# Side-chain swaps in an antibody Fv against a Bradyrhizobium DUF6894 protein

The binder covers a patch of β-strands and adjoining loops on a DUF6894 domain-containing protein from Bradyrhizobium. The strands present several hydrophobic side chains, while one loop carries three aspartates in a row.

Target sequence: MPLFSFKLINSHFVSDFGVHDLPSETDAQIEAIRLARSLRETRPELVGRRYSIFVSDDDGRGVCTIPLDVIL

Starting antibody Fv: VH: QVQLVQSGAEVKKPGSSVKVSCKASGGTFRGRGIHWVRQAPGQGLEWIGRIDRVDGTTNYNQKFKGRATITADKSTSTAYMELSSLRSEDTAVYYCARPKLTYEGYTIYWGQGTLVTVSS VL: QIQLTQSPSSLSASVGDRVTITCSASSSIHAMYWYQQKPGKAPKAWIYYTDNLQSGVPSRFSGSGSGTDYTLTISSLQPEDFATYYCQQNEVYPRTFGGGTKVEIK

This is the structural model for those sequences.
């Protein structure tokens, strides 16, 4: 099962959210959306500051970028 | 401790082709990407292309599209880069590189390099 | 294609100096990668995801940046740090490198 790296980013900040073993890029995107929703609830201080979840694969290629501010 | 071992130096004439090999050894390796990068004498690094060793998909720098062919042999854990229609400007050290992502982080393993000299 | 402009192209510094190398991308990216290369050797992975040090990299090295502007800093230069440093983007294919910064002893 492939590995994906998850980062919380904005123009000023990068935070590591770990490496996840997921079946596909589609599942990685679904997990990024889930994480973004969870962060909006558990860390409301991040909302409105242009944070995104950035996901990359084992080749270092970007898979998706999920903005916190527009996810519901 | 993954090691990438490349084939030896080559001297080639203009118009010919070269095929450089890169063999992975020394451990279990999950990474799918095998990249090729070259460095002309006294110059910087230039990305040639990559292959996904599992599904065979490739991406090439447009500068080398049509001349570069990257392949992989899963049974021998060996990747190849072939460059055709060689010119003197192709004189460089050619490196293979393999990205690796683990739960502990991201890294890239580099081969020792293969000097290809193109001269008449 | 994303071009990386690395500055300076070379510098001369003394042991103990603070050294800063910059890398500017032609469009916004999410992370920068750095390599150290000594003469006659292959490049070594040095910093990944902008600010993560590879295993074995001394803590005097640091990385920072976001968007288009990224830096590598050596807080107190040591003799073994004289090398050429390259930045690289992994945002898009083709992958591209900065032109390199040669750090020399003064």
């Amino acid at each position: 099962m492939p590995l994906f790296s998850f980062k919380l980013i904005n123009s000023h900040f990068v935070s590591d959210f770990g490496v996840h073993d997921l079946p596909s890029e589609t599942d990685a995107q679904i997990e990024a959306i889930r994480l973004a929703r969870s962060l909006r609830e558990t860390r409301p201080e991040l909302v409105g500051r242009r944070y995104s979840i950035f996901v990359s694969d084992d080749d270092g290629r970007g898979v998706c970028t999920i903005p916190l501010d527009v996810i519901l | 401790q993954v090691q990438l071992v490349q084939s030896g130096a080559e001297v080639k004439k203009p118009g010919s082709s070269v095929k450089v090999s890169c063999k992975a050894s020394g451990g279990t390796f999950r990474g799918r990407g095998i990249h090729w990068v070259r460095q002309a004498p006294g110059q910087g690094l230039e990305w040639i292309g990559r292959i996904d060793r599992v599904d065979g998909t490739t991406n090439y720098n447009q500068k080398f599209k049509g001349r570069a062919t990257i392949t992989a042999d899963k049974s021998t854990s060996t990747a190849y880069m072939e460059l055709s229609s060689l010119r003197s400007e192709d004189t460089a050290v050619y490196y293979c590189a393999r990205p690796k992502l683990t739960y502990e982080g991201y890294t890239i393993y580099w081969g020792q390099g293969t000097l290809v000299t193109v001269s008449s | 294609q994303i071009q990386l402009t690395q500055s300076p192209s070379s510098l001369s510094a003394s042991v103990g100096d603070r050294v800063t190398i910059t890398c500017s991308a032609s469009s916004s990216i999410h992370a920068m990668y750095w390599y150290q290369q000594k003469p006659g050797k292959a490049p070594k992975a040095w910093i990944y995801y902008t600010d993560n040090l590879q295993s074995g990299v001394p803590s005097r090295f640091s990385g920072s940046g976001s968007g288009t502007d990224y830096t590598l800093t050596i807080s107190s230069l040591q003799p073994e740090d004289f090398a050429t440093y390259y930045c690289q983007q992994n945002e898009v294919y083709p992958r591209t490198f900065g032109g390199g910064t040669k750090v020399e002893i003064k």

Binder residues carry H: for the heavy chain or L: for the light chain, and target residues have no prefix. Numbering runs sequentially along each chain. All structures and binding outcomes here are computed, not measured.

In the starting model, H:His35, H:Arg50, L:Tyr93 and L:Arg95 surround the target's Asp59 with hydrogen bonds and salt bridges. On the strands, H:Leu101 lies near Leu3 and Val19, and L:His30 meets Ile9 and Phe54. Each variant makes one swap in the running best, initially the starting design, and is compared with it.

## H:T102P

H:Thr102, in CDR-H3, only grazes Leu3 and Val19. The H:T102P variant's predicted binding falls far short of the running best.

No reliable pose emerges. Proline restricts the backbone and removes an amide hydrogen, so it may distort the loop that positions the neighbouring H:Leu101 and H:Tyr103.

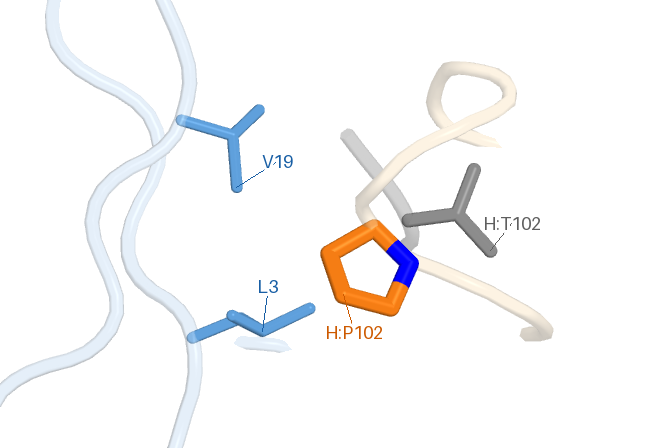
H:T102P is laid onto the earlier pose near Leu3 and Val19, with the old side chain gray, the new one orange and target residues blue. The close-ups each come from a single predicted structure, whose polar contacts are dashed; some don't hold up in repeat predictions, and the text doesn't count them.

## L:R95W

L:Arg95, in CDR-L3, forms a salt bridge with Asp59 and hydrogen-bonds to its backbone. Upon L:R95W, the complex is predicted to form far more readily, and this variant becomes the running best.

Tryptophan only brushes Asp59, and L:Asn52 loses its hydrogen bond to Lys7. However, L:Glu91 now rests on Phe54 and makes a backbone-to-backbone hydrogen bond with Gly62. The benefit may be indirect, with the large ring settling CDR-L3 into a better-fitting shape.

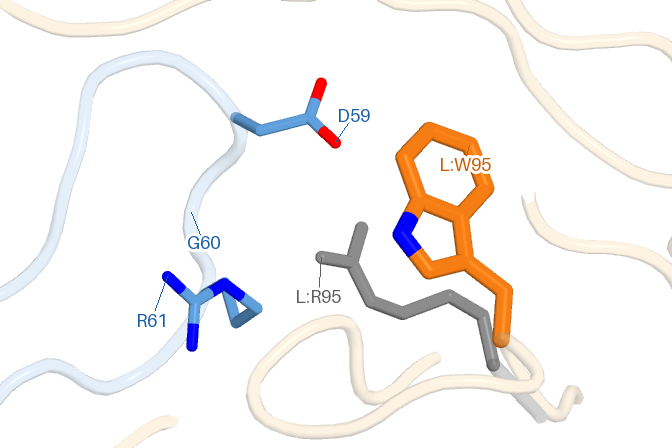
L:R95W is shown with Asp59, Gly60 and Arg61.

## H:R32Y

Consider H:R32Y, which replaces a CDR-H1 arginine in faint contact with Asp58. It is predicted to hurt binding severely.

The variant cannot be placed on the target with confidence. A flexible, positive side chain plausibly suits the acidic loop better than a rigid, neutral ring, even when direct contact is sparse.

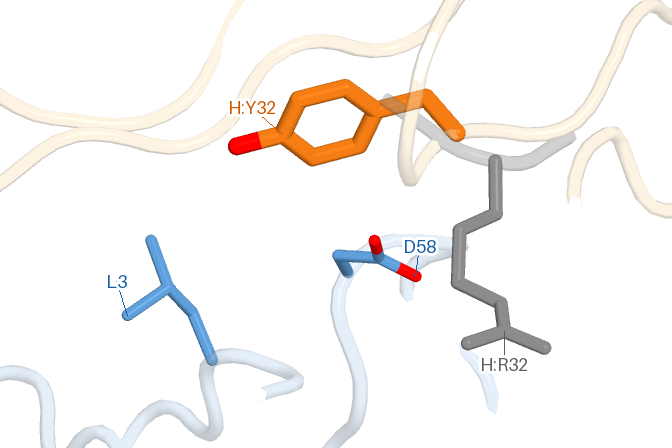
H:R32Y is laid onto the earlier pose beside Leu3 and Asp58.

## H:L101Y

H:Leu101, in CDR-H3, lies against Leu3, Phe4, Ser5, Val19 and Asp58. Set side by side, the H:L101Y variant and the running best are expected to bind about equally, so leucine stays.

Tyrosine trades Leu3 and Phe4 for Asp57. Elsewhere, H:Arg32 and L:Asn90 gain contacts while H:Tyr103 and H:Tyr106 lose some. The site seems to accept another bulky side chain, with gains and losses cancelling.

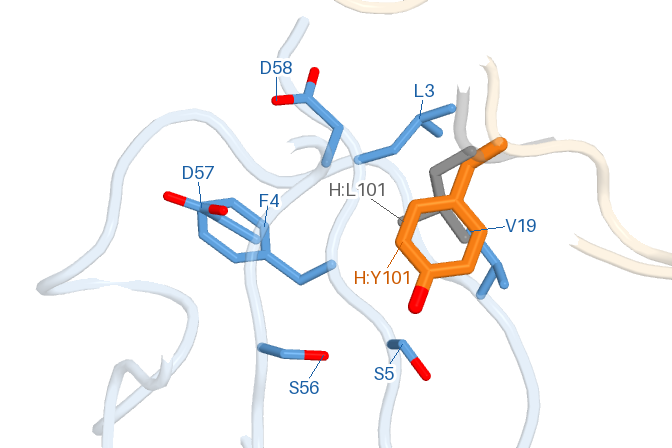
H:L101Y is shown among Leu3, Phe4, Ser5, Val19, Asp57 and Asp58.

## L:H30F

L:His30, in CDR-L1, touches Ile9, Phe54 and Thr65. Predicted affinity after L:H30F stands far below that of the running best.

Phenylalanine reaches the same three residues, but L:Tyr49 loses its hydrogen bond and packing with Ser5, and framework residue L:Ser66 no longer rests on Ser11. The larger, nonpolar ring may subtly change how the light chain sits.

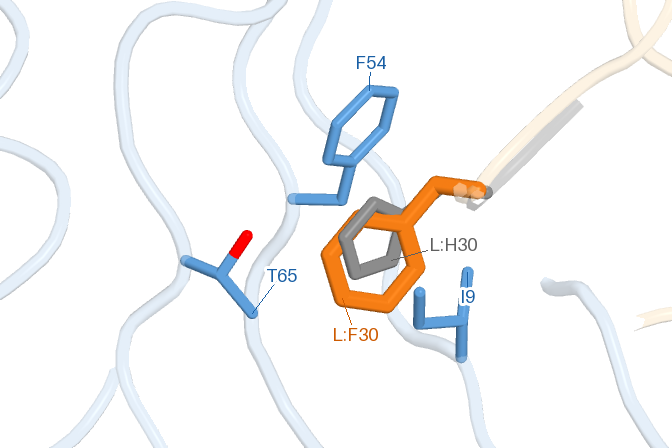
L:H30F is shown with Ile9, Phe54 and Thr65.

## H:G31A

H:Gly31, in CDR-H1, makes only glancing contact with Asp58. For modelled binding, H:G31A is strongly detrimental.

There is no dependable pose to inspect. Glycine allows backbone angles that other residues disfavor, so even an added methyl group could strain or crowd this loop.

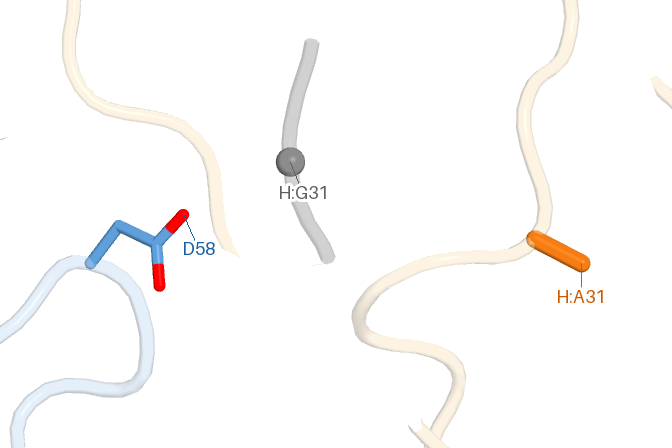
H:G31A is laid onto the earlier pose next to Asp58.

## L:E91K

L:Glu91, in CDR-L3, leans on Phe54 and shares a backbone hydrogen bond with Gly62. In predicted binding, the L:E91K variant underperforms the running best by a wide margin.

Lysine loses both interactions and merely skims Arg61 and Gly62. L:His30 also leaves Thr65, and the hydrogen bond from L:Tyr49 to Ser5 disappears. Replacing a negative charge with a positive one near Arg61 may push the loop out of place.

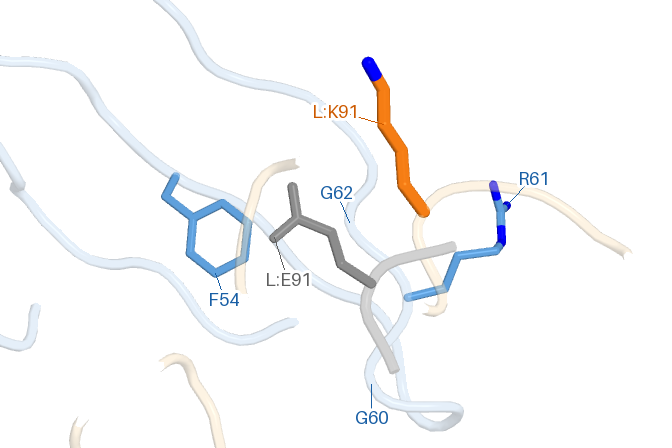
L:E91K is shown with Phe54, Gly60, Arg61 and Gly62.

## L:N90I

L:Asn90, in CDR-L3, sits against Gly60. Upon L:N90I, the complex is expected to form more readily, and the swap joins L:R95W in the running best.

Isoleucine keeps the Gly60 contact, while H:Tyr106 loses its packing against Gly60 and L:Tyr49 its packing against Ser5. These contacts do not explain the gain. Perhaps a nonpolar side chain is easier to bury here than an amide, which must shed bound water.

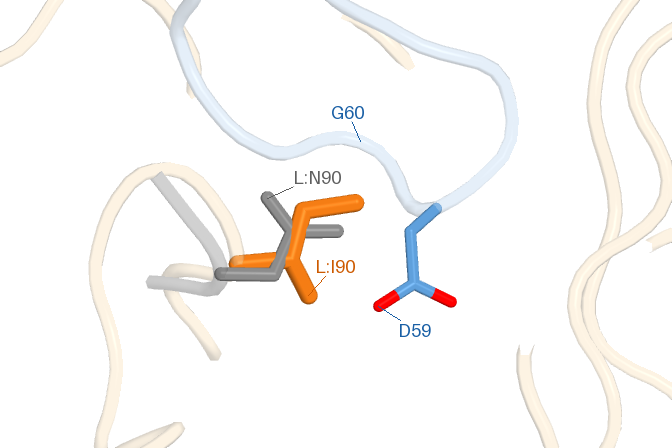
L:N90I is shown beside Asp59 and Gly60.

## L:Y93L

Now take L:Y93L, which replaces a CDR-L3 tyrosine that hydrogen-bonds to Asp59 and lies against Arg61. It greatly harms predicted binding.

The model yields no trustworthy arrangement of the complex. Leucine offers neither a hydroxyl for the aspartate nor an aromatic face for the arginine, and either loss could matter.

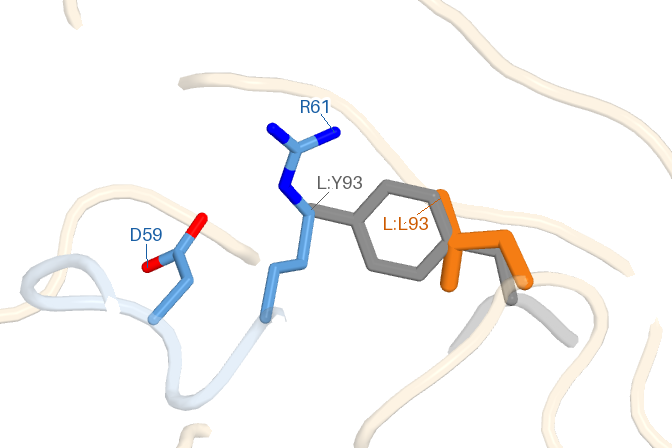
L:Y93L is shown with Asp59 and Arg61.

## L:E91S

L:E91S shortens and neutralizes the glutamate that contacts Phe54 and bonds through its backbone to Gly62. Against the running best, this variant is predicted to bind much more weakly.

Serine preserves the Gly62 bond but loses Phe54, so the backbone bond alone appears insufficient. Together with the lysine result, this suggests that glutamate contributes through its packing, its negative charge or both.

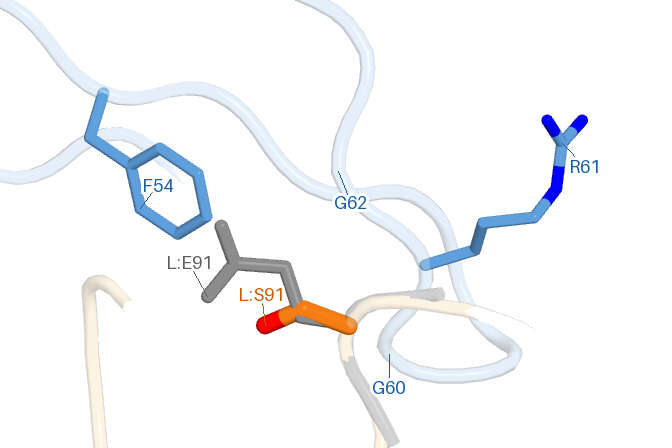
L:E91S is shown near Phe54, Gly60, Arg61 and Gly62.

## L:A31F

L:Ala31, in CDR-L1, has no consistent contact with the target. Computed affinity after L:A31F stands above that of the running best, and the swap is carried forward with L:R95W/L:N90I.

Phenylalanine reaches Lys7, Ile9, Val14 and Phe54. Its ring probably helps by covering a largely hydrophobic strand surface that alanine is too short to reach.

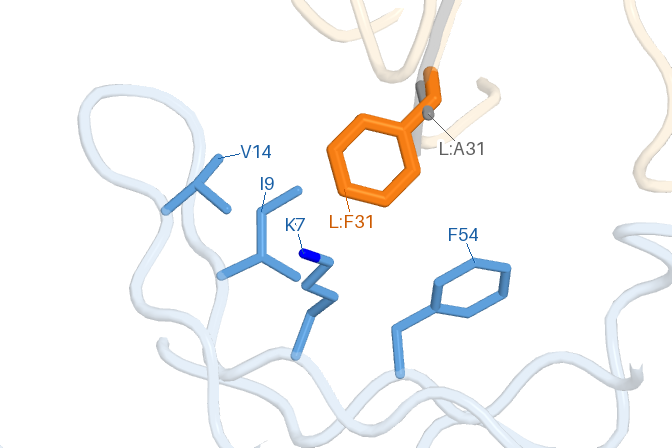
L:A31F is shown with Lys7, Ile9, Val14 and Phe54.

## H:L101N

H:Leu101 still spans Leu3, Phe4, Ser5, Val19 and Asp58. For predicted binding, H:L101N is detrimental.

Asparagine keeps Asp58 and adds a hydrogen bond to the Asp57 backbone, but gives up the strand contacts. Since tyrosine retains Ser5 and Val19 and is tolerated, covering the strands seems worth more than this polar bond.

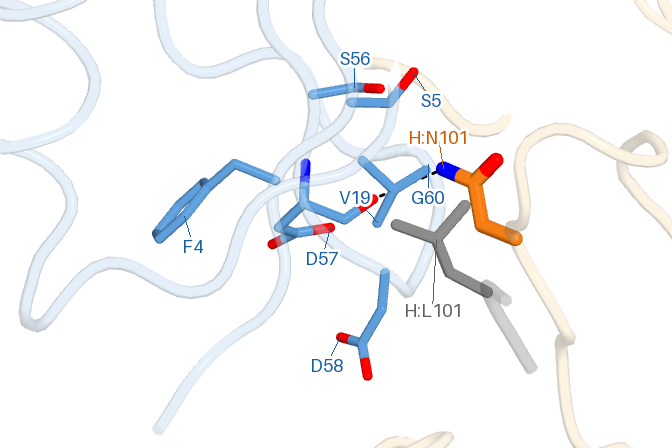
H:L101N is shown among Phe4, Ser5, Val19, Asp57 and Asp58.

## H:H35N

H:His35, in CDR-H1, presses against Asp59 and hydrogen-bonds to it. The H:H35N variant's modelled binding trails that of the running best.

Asparagine hardly reaches Asp59, and L:Ser66 loses its packing against Ser11. An amide can donate hydrogen bonds, but this one is probably too short to stand in for histidine.

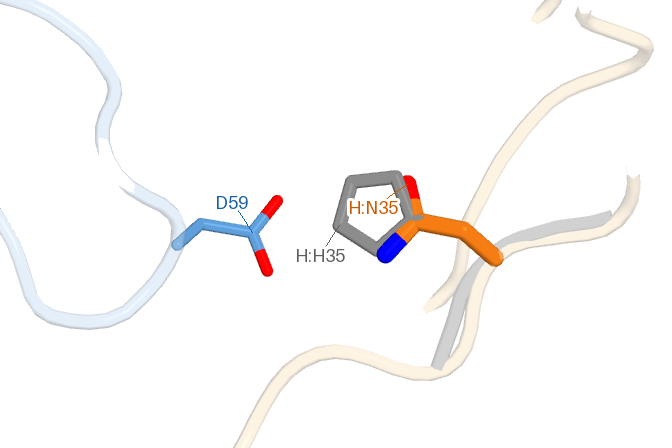
H:H35N is shown beside Asp59.

## L:I90L

L:Ile90 rests on Gly60. Upon L:I90L, the complex is predicted to form about as readily, so isoleucine stays.

Leucine also meets Gly60, while H:Tyr103 regains Leu3 and H:Tyr106 regains Gly60, without evident benefit. Hydrophobic character appears to matter more here than where the side chain branches.

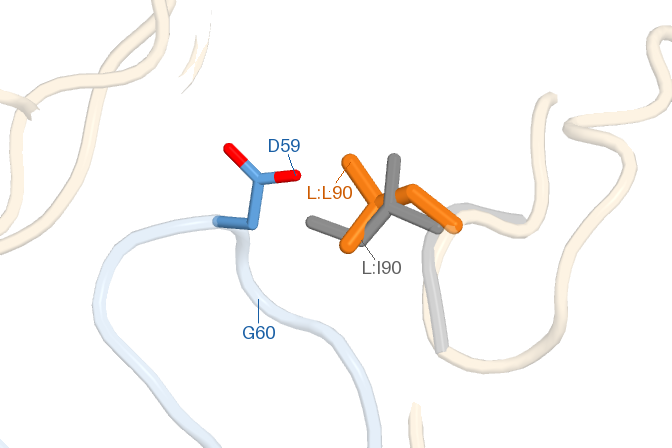
L:I90L is shown with Asp59 and Gly60.

## H:H35F

Consider H:H35F, which puts a nonpolar ring in place of the histidine that touches and hydrogen-bonds to Asp59. It is expected to hurt binding badly.

Phenylalanine makes no lasting target contact. H:Tyr106 picks up Gly60, but packing is lost between L:Phe31 and Ile9 and between L:Ser66 and Ser11. Read alongside asparagine, this suggests that the position needs both a hydrogen-bonding group and enough reach.

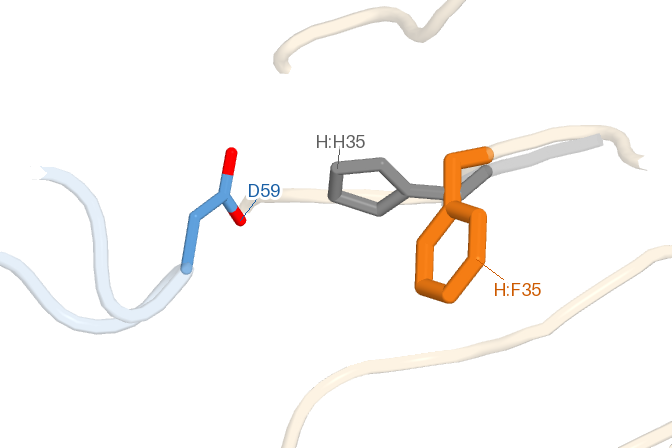
H:H35F is shown next to Asp59.

## H:R32Q

In the running best, H:Arg32 now lies against Pro2 and Asp58. Compared with that design, the H:R32Q variant is predicted to bind far more weakly.

The binder shifts on the target, leaving glutamine in light contact with Ser56, Asp57 and Asp58. L:Phe31 loses Ile9, and L:Ser66 loses both its interactions with Ser11. Neither glutamine nor tyrosine substitutes for arginine, which points to a role for its positive charge beside the acidic loop.

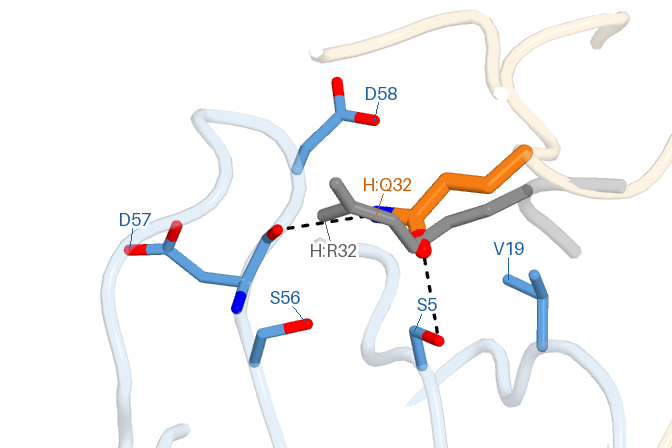
H:R32Q is shown with Ser5, Val19, Ser56, Asp57 and Asp58, the old binder laid onto the new pose.

## H:G33S

H:Gly33, in CDR-H1, just brushes Asp59. Predicted affinity after H:G33S stands below that of the running best.

Serine gains a hydrogen bond to Asp59, but neighbouring H:Arg32 loses its packing against Asp58. Making room for the side chain may cost the loop more than the new bond returns.

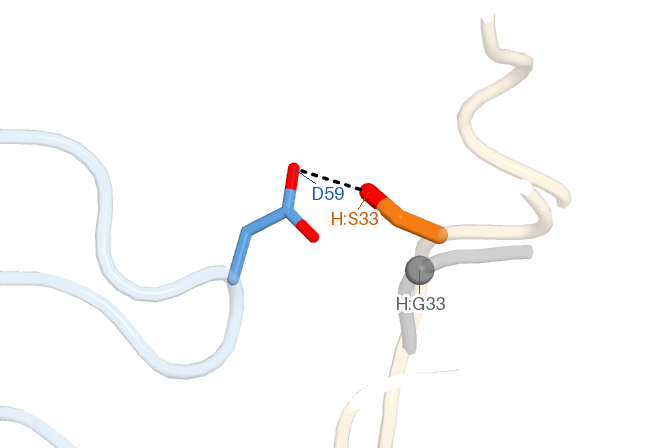
H:G33S is shown with Asp59.

## The design with L:A31F/L:N90I/L:R95W

The best design overall carries these three light-chain swaps and an unchanged heavy chain. It is predicted to bind far better than the start, and its interface is modelled with confidence.

Final sequence: VH: QVQLVQSGAEVKKPGSSVKVSCKASGGTFRGRGIHWVRQAPGQGLEWIGRIDRVDGTTNYNQKFKGRATITADKSTSTAYMELSSLRSEDTAVYYCARPKLTYEGYTIYWGQGTLVTVSS VL: QIQLTQSPSSLSASVGDRVTITCSASSSIHFMYWYQQKPGKAPKAWIYYTDNLQSGVPSRFSGSGSGTDYTLTISSLQPEDFATYYCQQIEVYPWTFGGGTKVEIK

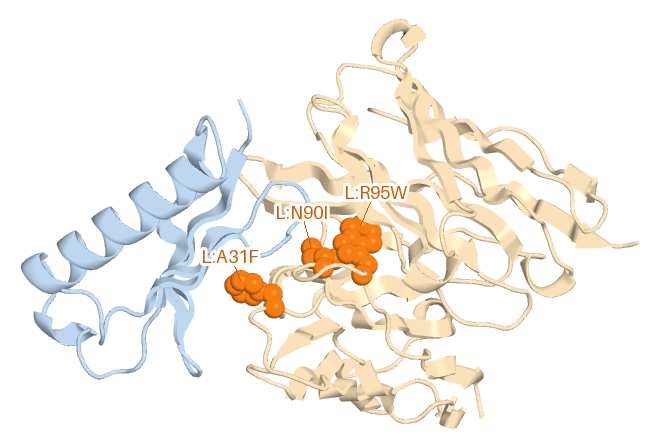
The whole final complex is shown with the target pale blue, the binder pale orange and the side chains that differ from the start as orange spheres.

## What this target wants from a binder

At the acidic loop, the predictions favor well-placed polar partners: H:His35 and L:Tyr93 hydrogen-bonding to Asp59, H:Arg50 forming a salt bridge with it, H:Tyr106 bonding to its backbone, and H:Arg32 beside Asp58. Not every salt bridge is worth keeping, since L:Trp95 is preferred to arginine. Nearby, Gly60 suits an aliphatic partner such as L:Ile90 or L:Leu90, and L:Glu91 links Phe54 and Gly62.

On the strands, they favor bulky, largely nonpolar side chains at two sites: H:Leu101 or H:Tyr101 over Ser5 and Val19, and L:Phe31 over Lys7, Ile9, Val14 and Phe54. This preference is local, as the adjacent L:His30 fares much better than phenylalanine.

The predictions argue against proline in place of H:Thr102, side chains added at H:Gly31 or H:Gly33, and removing the charge of H:Arg32 or L:Glu91. They also disfavor giving up the hydrogen bonds of H:His35 and L:Tyr93, or replacing the broad packing of H:Leu101 with a single polar bond.